A tryptophan, its broad ring set on a strand near a valine and a tyrosine, was the landmark of this site on an Imm53 family immunity protein from Pectobacterium. The binder was a nanobody of 125 residues. All structures and binding outcomes here were computed, and none was measured.

Target sequence: MNNEILLYLQSWYLSKCNGEWEHHHGIDISTIDNPGWKVVLTGENGRRSIEMNNDLDESDWVVIKANDGEFKAYGDPEKLNFIFEKLKEWLD

Starting nanobody: QVQLVESGGGLVQAGGSLRLACIASGRLASILGMAWFRQAPGKEREFVAAIDSTGSITYYGESVKGRFTISRDNAKNTVYLQMNRLKPEDTAVYFCAASLDRASLLPYESVYIFWGQGTQVTVSS

In silico complex, binder last:
């Protein structure tokens, strides 16, 4: 596990919390039955776009769609760390 | 790459029927949950129907319940929308949409990450 990324996301979340934002926005990380991972972050603005659609086969795939305010990623069971690296790049 | 292509739109008289088809392609096509949305001129995109990856569970918007039927043929990676007793208010561009979170087919655009170009349905009075 990469502790640097976890601490980065923790600090980011703390920086966003203001008593109102966290009632509407945040990060959701869940398993999905494809099988795989789903990572969604909302409540940003002015971020760069990321579009990635790597579907080598049903066991090696990742889809990332991020715009200025929202990051959505889906990946096979082995893609969680990869998705987090891309999320950190998007939040830089 | 996942691509969704709609067909079957056209002009039909009120009371008539149309059947839309959406063909999914790409290596992930077989694992998609699928939905139809529609957008009338000047309006927000509206949820119409969704179907899970097995075809066993379906959901419908209130305005189409009882008139529209969603189904799928997984051998062809194709989802159908049978539209009966059409009304002028059904006039819209109909979009096929898909999600990789196929167990959570909620009636919101944000759930669906792949979209087709849409097919026009026009219902004349």
């Amino acid at each position: 596990m990469n502790n640097e990324i976890l601490l980065y996301l923790q600090s980011w979340y703390l920086s966003k919390c203001n008593g109102e934002w966290e009632h509407h926005h945040g990060i959701d990380i869940s398993t999905i039955d494809n099988p795989g991972w789903k990572v969604v972050l909302t409540g940003e603005n002015g971020r760069r776009s990321i579009e990635m659609n790597n579907d080598l086969d049903e066991s090696d795939w990742v889809v990332i769609k991020a715009n200025d305010g929202e990051f959505k990623a889906y990946g096979d069971p082995e893609k969680l760390n990869f998705i987090f690296e891309k999320l950190k790049e998007w939040l830089d | 790459q996942v691509q969704l292509v709609e067909s079957g739109g056209g002009l039909v008289q009120a009371g008539g029927s149309l059947r839309l088809a959406c063909i999914a392609s790409g290596r992930l096509a077989s694992i998609l949950g699928m939905a139809w949305f529609r957008q009338a001129p000047g309006k927000e995109r509206e949820f119409v129907a969704a179907i899970d990856s097995t075809g066993s569970i379906t959901y419908y918007g209130e305005s189409v319940k009882g008139r529209f039927t969603i189904s799928r043929d997984n051998a062809k990676n194709t989802v159908y929308l049978q539209m009966n007793r059409l009304k002028p208010e059904d006039t819209a561009v109909y979009f096929c949409a898909a999600s990789l979170d196929r167990a959570s087919l909620l009636p919101y655009e944000s759930v669906y990450i792949f979209w087709g170009q849409g097919t026009q349905v026009t219902v004349s009075s």

Numbering runs sequentially along each chain, without an antibody scheme. The nanobody's CDR3 loop faced target W61, V63, Y74 and several lysines, while CDR1 lay mainly along the acidic stretch from target D55 to E58. Each candidate carried mutations in the nanobody and was compared with the reference, the best design up to that point.

## Candidate 1: I31→R and I113→L

In CDR1, I31 touched target N34. In CDR3, I113 rested against target K65 and Y74, with a backbone hydrogen bond to K65. There was reason to expect that these mutations made binding neither stronger nor weaker, and the reference stood.

R31 formed a salt bridge with target E58, and L113 added contact with target V63. Binder S30 lost its hydrogen bond to E58, however, so the arginine may simply have replaced one partner of that glutamate with another.

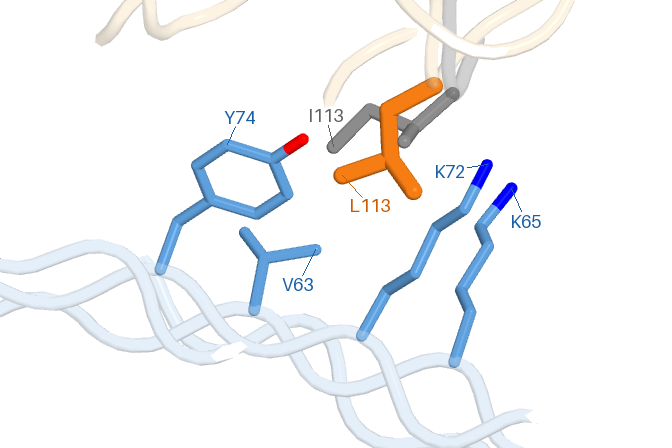
I113→L beside target V63, K65, K72 and Y74, with the old side chain gray, the new one orange and target residues blue. Only one of the repeated predictions is pictured each time, with dashes for its possible hydrogen bonds; the text goes by what most predictions agree on, which may be fewer bonds.

## Candidate 2: R102→Y

R102 in CDR3 made a salt bridge with target D33 and a hydrogen bond to its backbone. If tested, the tyrosine variant should come out behind the reference, and it was set aside.

No reliable bound arrangement emerged. A rigid, neutral ring was probably a poor substitute for a flexible cation beside an aspartate.

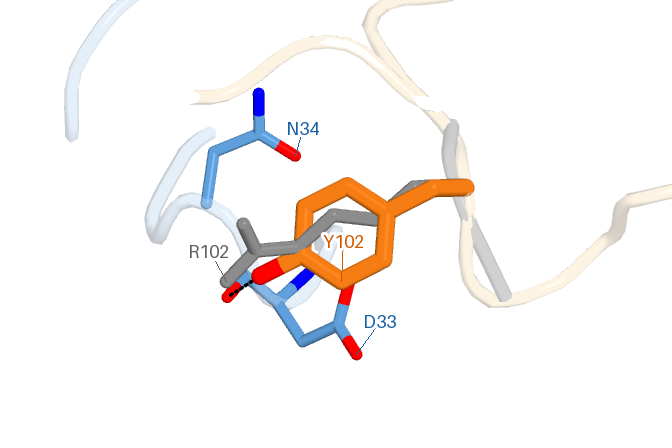
R102→Y near target D33 and N34.

## Candidate 3: L100→V

L100 in CDR3 sat against target W61, V63 and Y74, its backbone hydrogen-bonded to target N34. The valine variant's predicted affinity was lower than that of the reference, so leucine stayed.

The nanobody could not be placed with confidence. Valine is shorter and branches closer to the backbone, and it may have been unable to fill this hydrophobic patch.

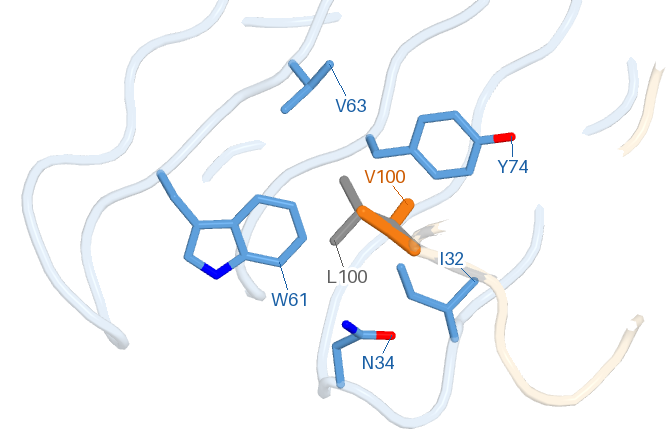
L100→V among target I32, N34, W61, V63 and Y74.

## Candidate 4: S110→I

S110 in CDR3 held target K72 through a backbone hydrogen bond. For the isoleucine variant, the prediction was no gain and no loss, and it was not kept.

I110 reached target V40, T42, E70 and K72, and its neighbours gained backbone hydrogen bonds. Meanwhile binder L100 lost target W61, and binder S30 lost its bond to target E58. Gains at one edge apparently offset losses elsewhere.

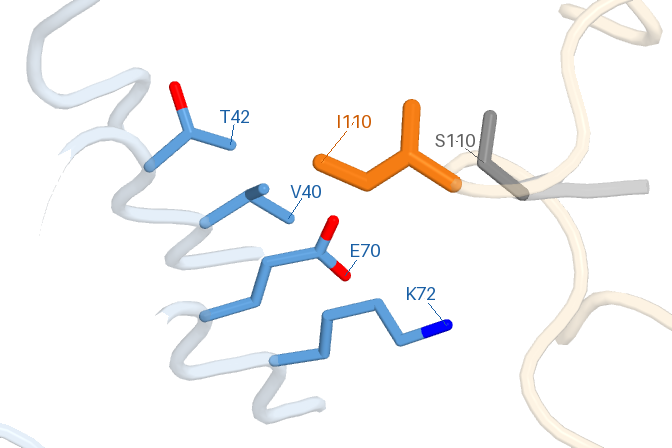
S110→I with target V40, T42, E70 and K72.

## Candidate 5: I113→V

I113 lay against target K65 and Y74. Trimming it to valine was expected to weaken binding, and the reference was retained.

The complex had no dependable geometry. The missing carbon may have been needed to reach the tyrosine ring and the nonpolar stem of the lysine.

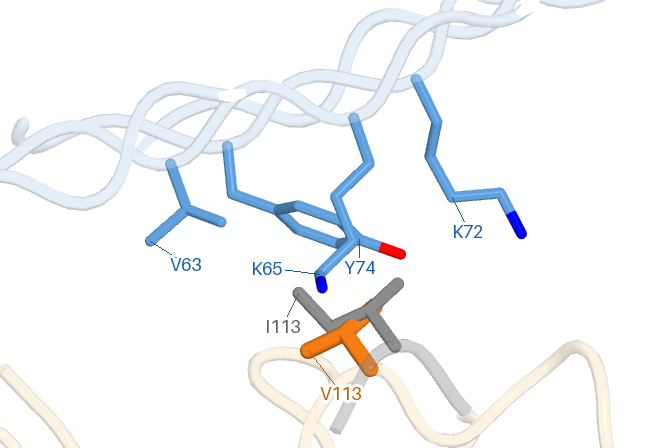
I113→V near target V63, K65, K72 and Y74.

## Candidate 6: S30→G and A103→P

S30 in CDR1 hydrogen-bonded to target E58, while A103 in CDR3 only grazed target D33. In a test, this pair should come out ahead, and it became the reference.

Both new residues made only marginal contact. Binder D101 shifted from target I32 to Y74, and binder R102 gained I32 while giving up its salt bridge and hydrogen bond to target D33. These contacts did not explain the gain. Glycine frees a backbone and proline restricts one, so either might have favoured a better loop shape.

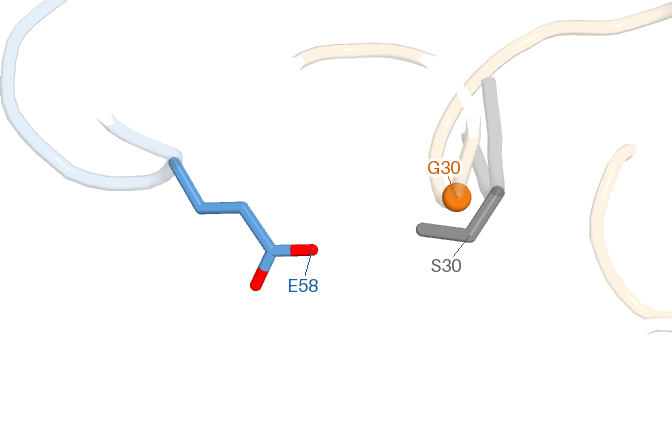
S30→G beside target E58.

## Candidate 7: R27→N and S110→E

R27 in CDR1 touched target D57 and hydrogen-bonded to the backbone of target L56, while S110 kept its backbone bond to target K72. The variant's computed affinity was far lower than the reference's, and both mutations were discarded.

No credible complex was found. A glutamate at 110 might have been repelled by target E70, but this candidate could not separate the two changes.

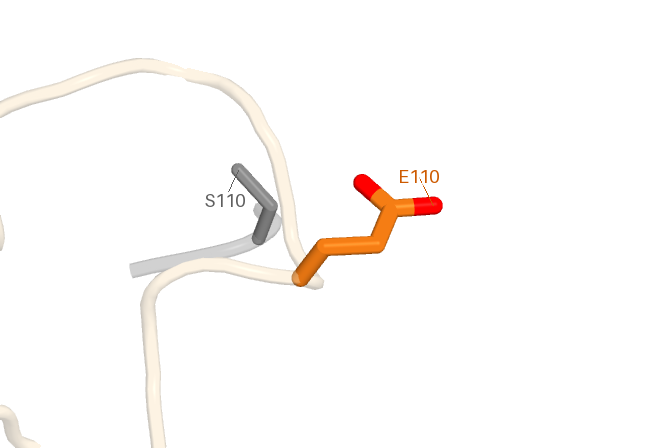
S110→E, with the variant laid onto the earlier design's pose and no target residue close enough to be drawn.

## Candidate 8: R27→N, L105→Q and F114→I

R27 again started from its contacts with target L56 and D57. In CDR3, L105 brushed target K38, and F114 leaned on target V63 and K65. This variant was a keeper, predicted to bind better, and all three mutations entered the reference.

N27 hydrogen-bonded to the backbone of target D55 and L56, and binder V2 gained a backbone bond to target N53. Q105 had no lasting contact, and I114 retained only V63. Asparagine's short amide plausibly suited the target's strand, though the credit could not be divided. Its presence here shifted suspicion in candidate 7 toward S110→E.

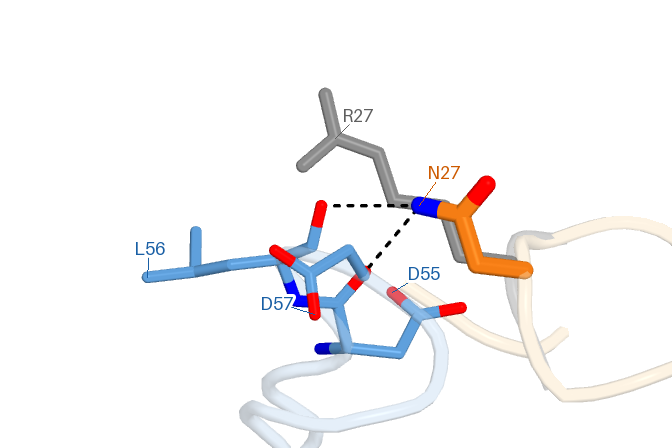
R27→N along target D55, L56 and D57.

## Candidate 9: L100→V

In the new reference, L100 still covered target W61, V63 and Y74. There was reason to expect much weaker binding with valine, and it was rejected.

Once more the placement was uncertain. The repeat in a different background suggested that the patch itself called for leucine's reach.

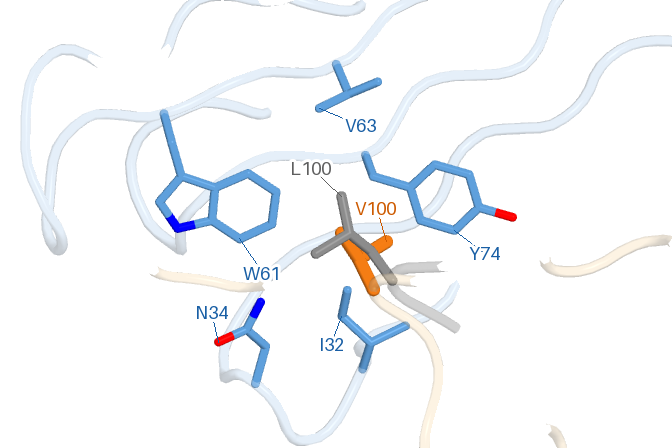
L100→V facing target I32, N34, W61, V63 and Y74.

## Candidate 10: N27→R, L100→I and V111→I

N27 was bonded to target D55 and L56, L100 occupied the patch at target W61, and V111 in CDR3 skimmed target Y74. If tested, this combination should fall far behind the reference, and it was not carried forward.

R27 still bonded to D55 and L56, I100 kept leucine's partners and added target N34, and I111 remained peripheral. The contacts gave no explanation. Isoleucine branches early, like valine, and may have fitted poorly at 100, but the other mutations could also have contributed.

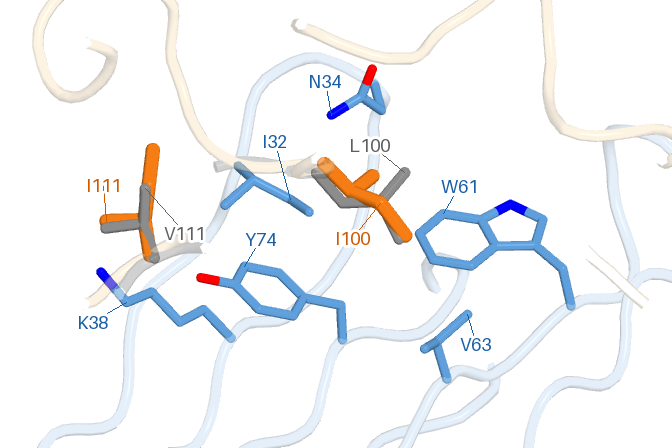
L100→I and V111→I with target I32, N34, K38, W61, V63 and Y74.

## Candidate 11: L100→A

L100 bridged target W61, V63 and Y74. With alanine, modelled affinity was far lower, and the reference was unchanged.

A100 still touched both aromatic rings but lost V63. A lone methyl group probably left the patch underfilled.

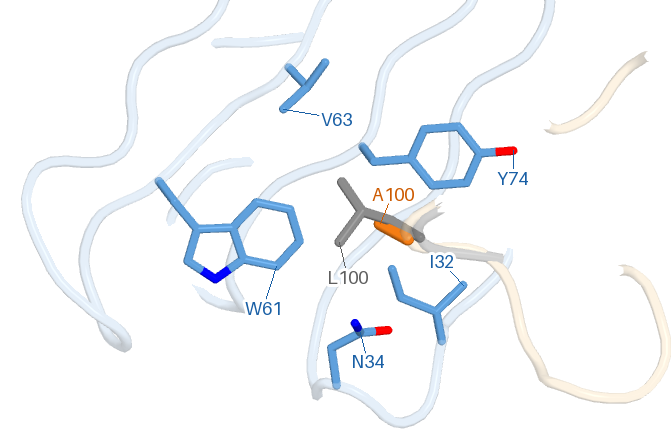
L100→A amid target I32, N34, W61, V63 and Y74.

## Candidate 12: L28→I, L100→F and I113→V

L28 in CDR1 lay against target D55 and W61, with a backbone bond to D55. L100 filled its usual patch, and I113 now touched target V63, K72 and Y74. This variant was one to drop, with far worse predicted binding.

No trustworthy arrangement resulted. Valine at 113 had already fared poorly alone, so the loss could not be assigned to the phenylalanine or the new isoleucine.

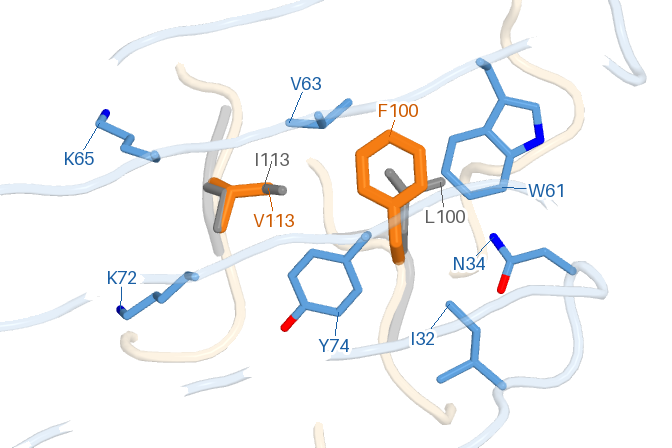
L100→F and I113→V near target W61, V63, K65, K72 and Y74.

## Candidate 13: I113→L

I113 rested on target V63, K72 and Y74. Moving its branch outward to make leucine was expected to weaken binding greatly, and isoleucine stayed.

The model gave no convincing complex, leaving no contacts to interpret. Leucine had been tolerated alongside R31 in candidate 1, so its effect seemed to depend on the rest of the binder.

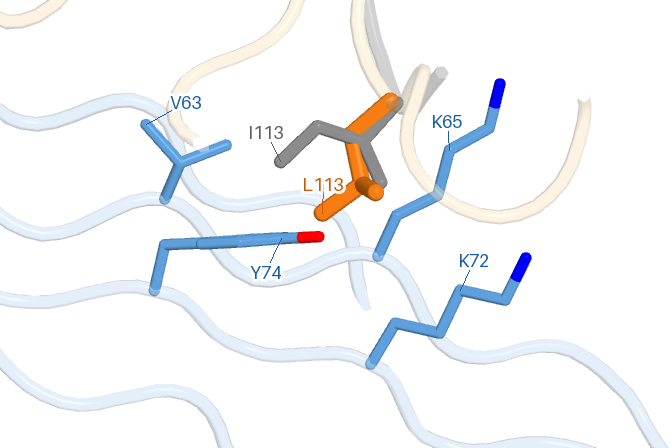
I113→L close to target V63, K65, K72 and Y74.

## Candidate 14: I31→R

I31 touched only target N34. Put to a test, the arginine variant should come out ahead, and it became the reference.

R31 hydrogen-bonded to the backbones of target N34 and E58 and formed a salt bridge with E58. A long cation evidently suited these polar loops. With glycine now at binder position 30, there was no serine bond to forfeit, which may explain the contrast with candidate 1.

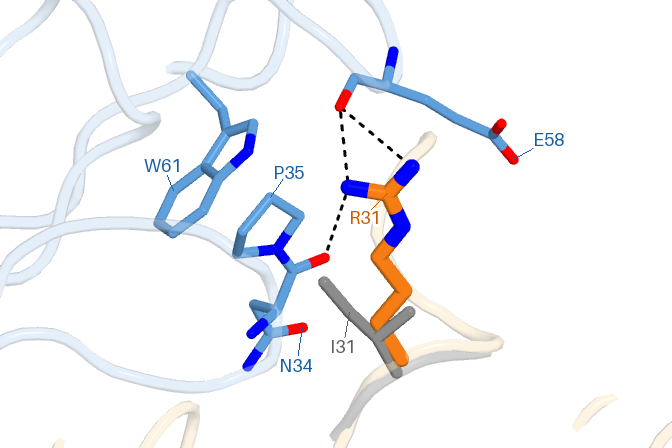
I31→R among target N34, P35, E58 and W61.

## Candidate 15: I113→L

With R31 in place, I113 touched target V63, K65, K72 and Y74 and made a backbone bond to K65. The leucine variant's predicted affinity was higher than the reference's, and it was adopted.

L113 kept the same neighbours without that bond, so the contacts did not account for the gain. Only R31 distinguished this design from candidate 13. It may have steadied the complex enough for leucine to fit, although the reversal warranted caution about either prediction.

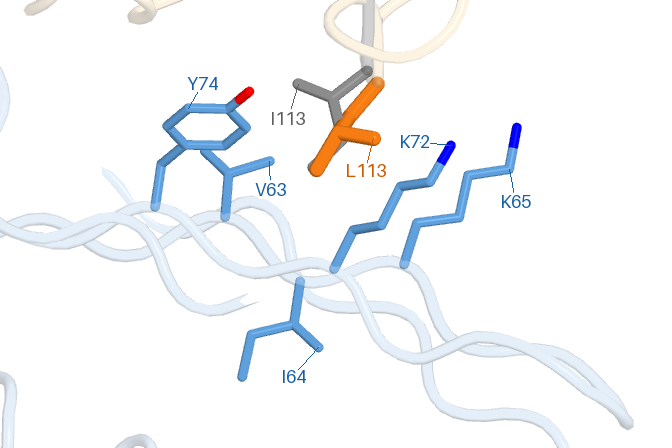
I113→L against target V63, I64, K65, K72 and Y74.

## Candidate 16: N27→T and L28→Y

N27 bonded to the backbone of target D55 and L56, while L28 lay against D55 and W61. The variant was predicted to bind far worse and was dropped.

T27 bonded to target D55 and D57 but lost L56. Y28 kept its neighbours and bonded to target N53, but lost the backbone bond to D55. Together they probably disturbed the pairing with this strand, for which new bonds did not compensate.

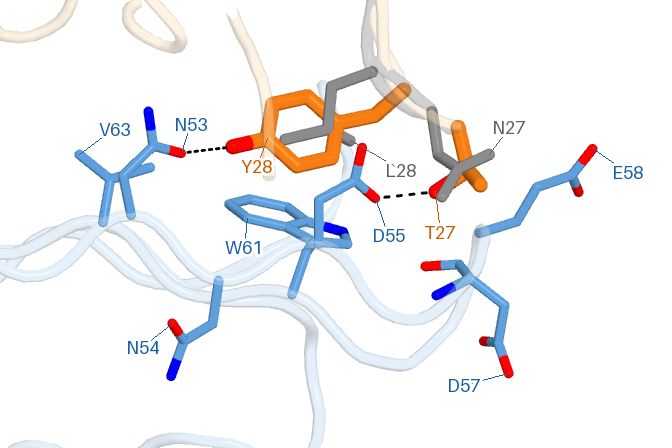
N27→T and L28→Y with target N53, D55, D57, E58 and W61.

## Candidate 17: R31→S and R102→Q

R31 linked target N34 and E58. R102 touched target I32 and D33 and bonded to the backbone of target T31. There was reason to expect much weaker binding from this pair, and both arginines stayed.

S31 hydrogen-bonded to N34 but lost E58, and Q102 touched only D33. Binder D101 also lost its hydrogen bond to target Y74. Shorter, neutral side chains seemingly served these acidic loops poorly, though neither mutation was isolated.

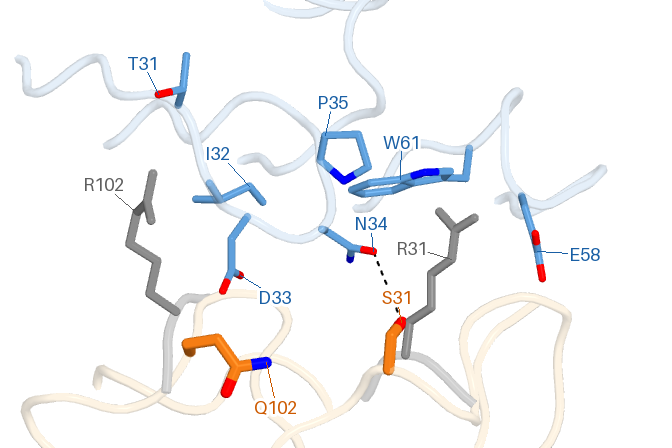
R31→S and R102→Q near target T31, I32, D33, N34 and E58.

## Candidate 18: N27→W and L113→E

N27 followed target D55 to D57, and L113 lay among target V63, K65, K72 and Y74. If tested, this variant should finish far behind the reference, and it was discarded.

Its position on the target was unresolved. Tryptophan lacks asparagine's amide, and glutamate put a charge on a nonpolar contact surface, albeit one flanked by lysines. Either could have been responsible.

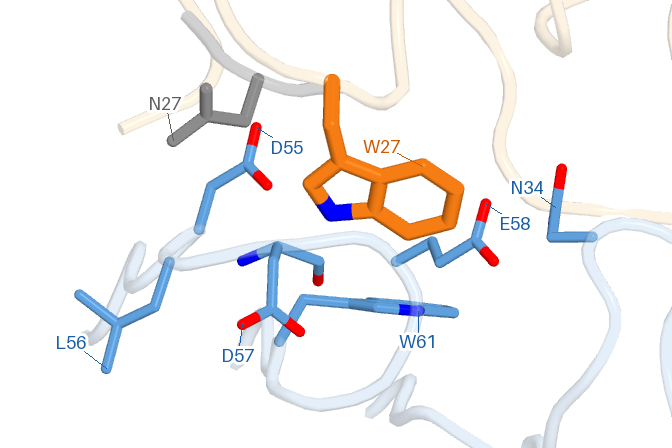
N27→W beside target N34, D55, L56, D57, E58 and W61.

## Candidate 19: L28→F, S99→G and L100→F

L28 and L100 both touched target W61, with backbone bonds to target D55 and N34 respectively. S99 in CDR3 made slight contact with target Y74. Computed affinity was far lower than the reference's, and none of these mutations was kept.

Both phenylalanines retained their nonpolar partners but lost the backbone bonds, and G99 merely brushed N34. Binder R31 loosened from target E58, and binder D101 from target K38. The rings may have pushed the loops outward, although the glycine could also have altered CDR3.

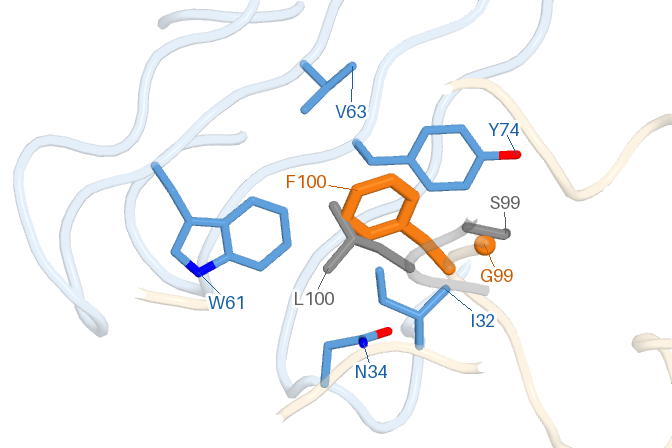
L100→F and S99→G with target I32, N34, W61, V63 and Y74.

## What the target favoured

Candidate 15 was the best design overall, with a confidently modelled interface and far better predicted binding than the start. It carried R27→N, S30→G, I31→R, A103→P, L105→Q, I113→L and F114→I.

Final nanobody: QVQLVESGGGLVQAGGSLRLACIASGNLAGRLGMAWFRQAPGKEREFVAAIDSTGSITYYGESVKGRFTISRDNAKNTVYLQMNRLKPEDTAVYFCAASLDRPSQLPYESVYLIWGQGTQVTVSS

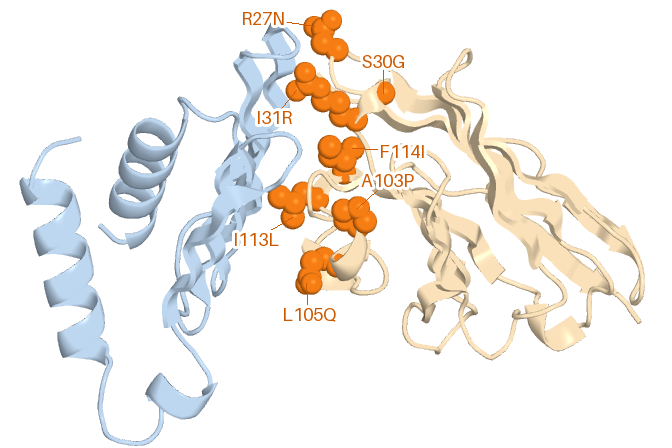
The final complex, with the target pale blue, the binder pale orange and side chains that differ from the start as orange spheres.

The predictions favoured a hydrophobic centre of closely matched shape. Binder L100 covered target W61, V63 and Y74, and every design that replaced it fared worse. Binder L28 met W61 as well, and I114 met V63. Position 113 preferred isoleucine or leucine against target Y74 and the lysines, with leucine ahead only when G30 and R31 were among the changes already present.

Around that centre, the models favoured backbone pairing and complementary charge. Binder Q1, V2, N27 and L28 bonded along target N53 to L56, and the backbone of S110 held target K72. Binder R31 paired with target E58, D101 with target K38, and R102 lay along target T31 to D33.

The clearest changes to avoid were smaller side chains at 100, valine at 113 and tyrosine at 102. Aromatic rings at 27, 28 or 100, glutamate at 110 or 113, and removal of both arginines at 31 and 102 were also disfavoured, though only in combinations. Added contacts counted for little in these predictions when they came at the expense of the central fit or the backbone bonds around it.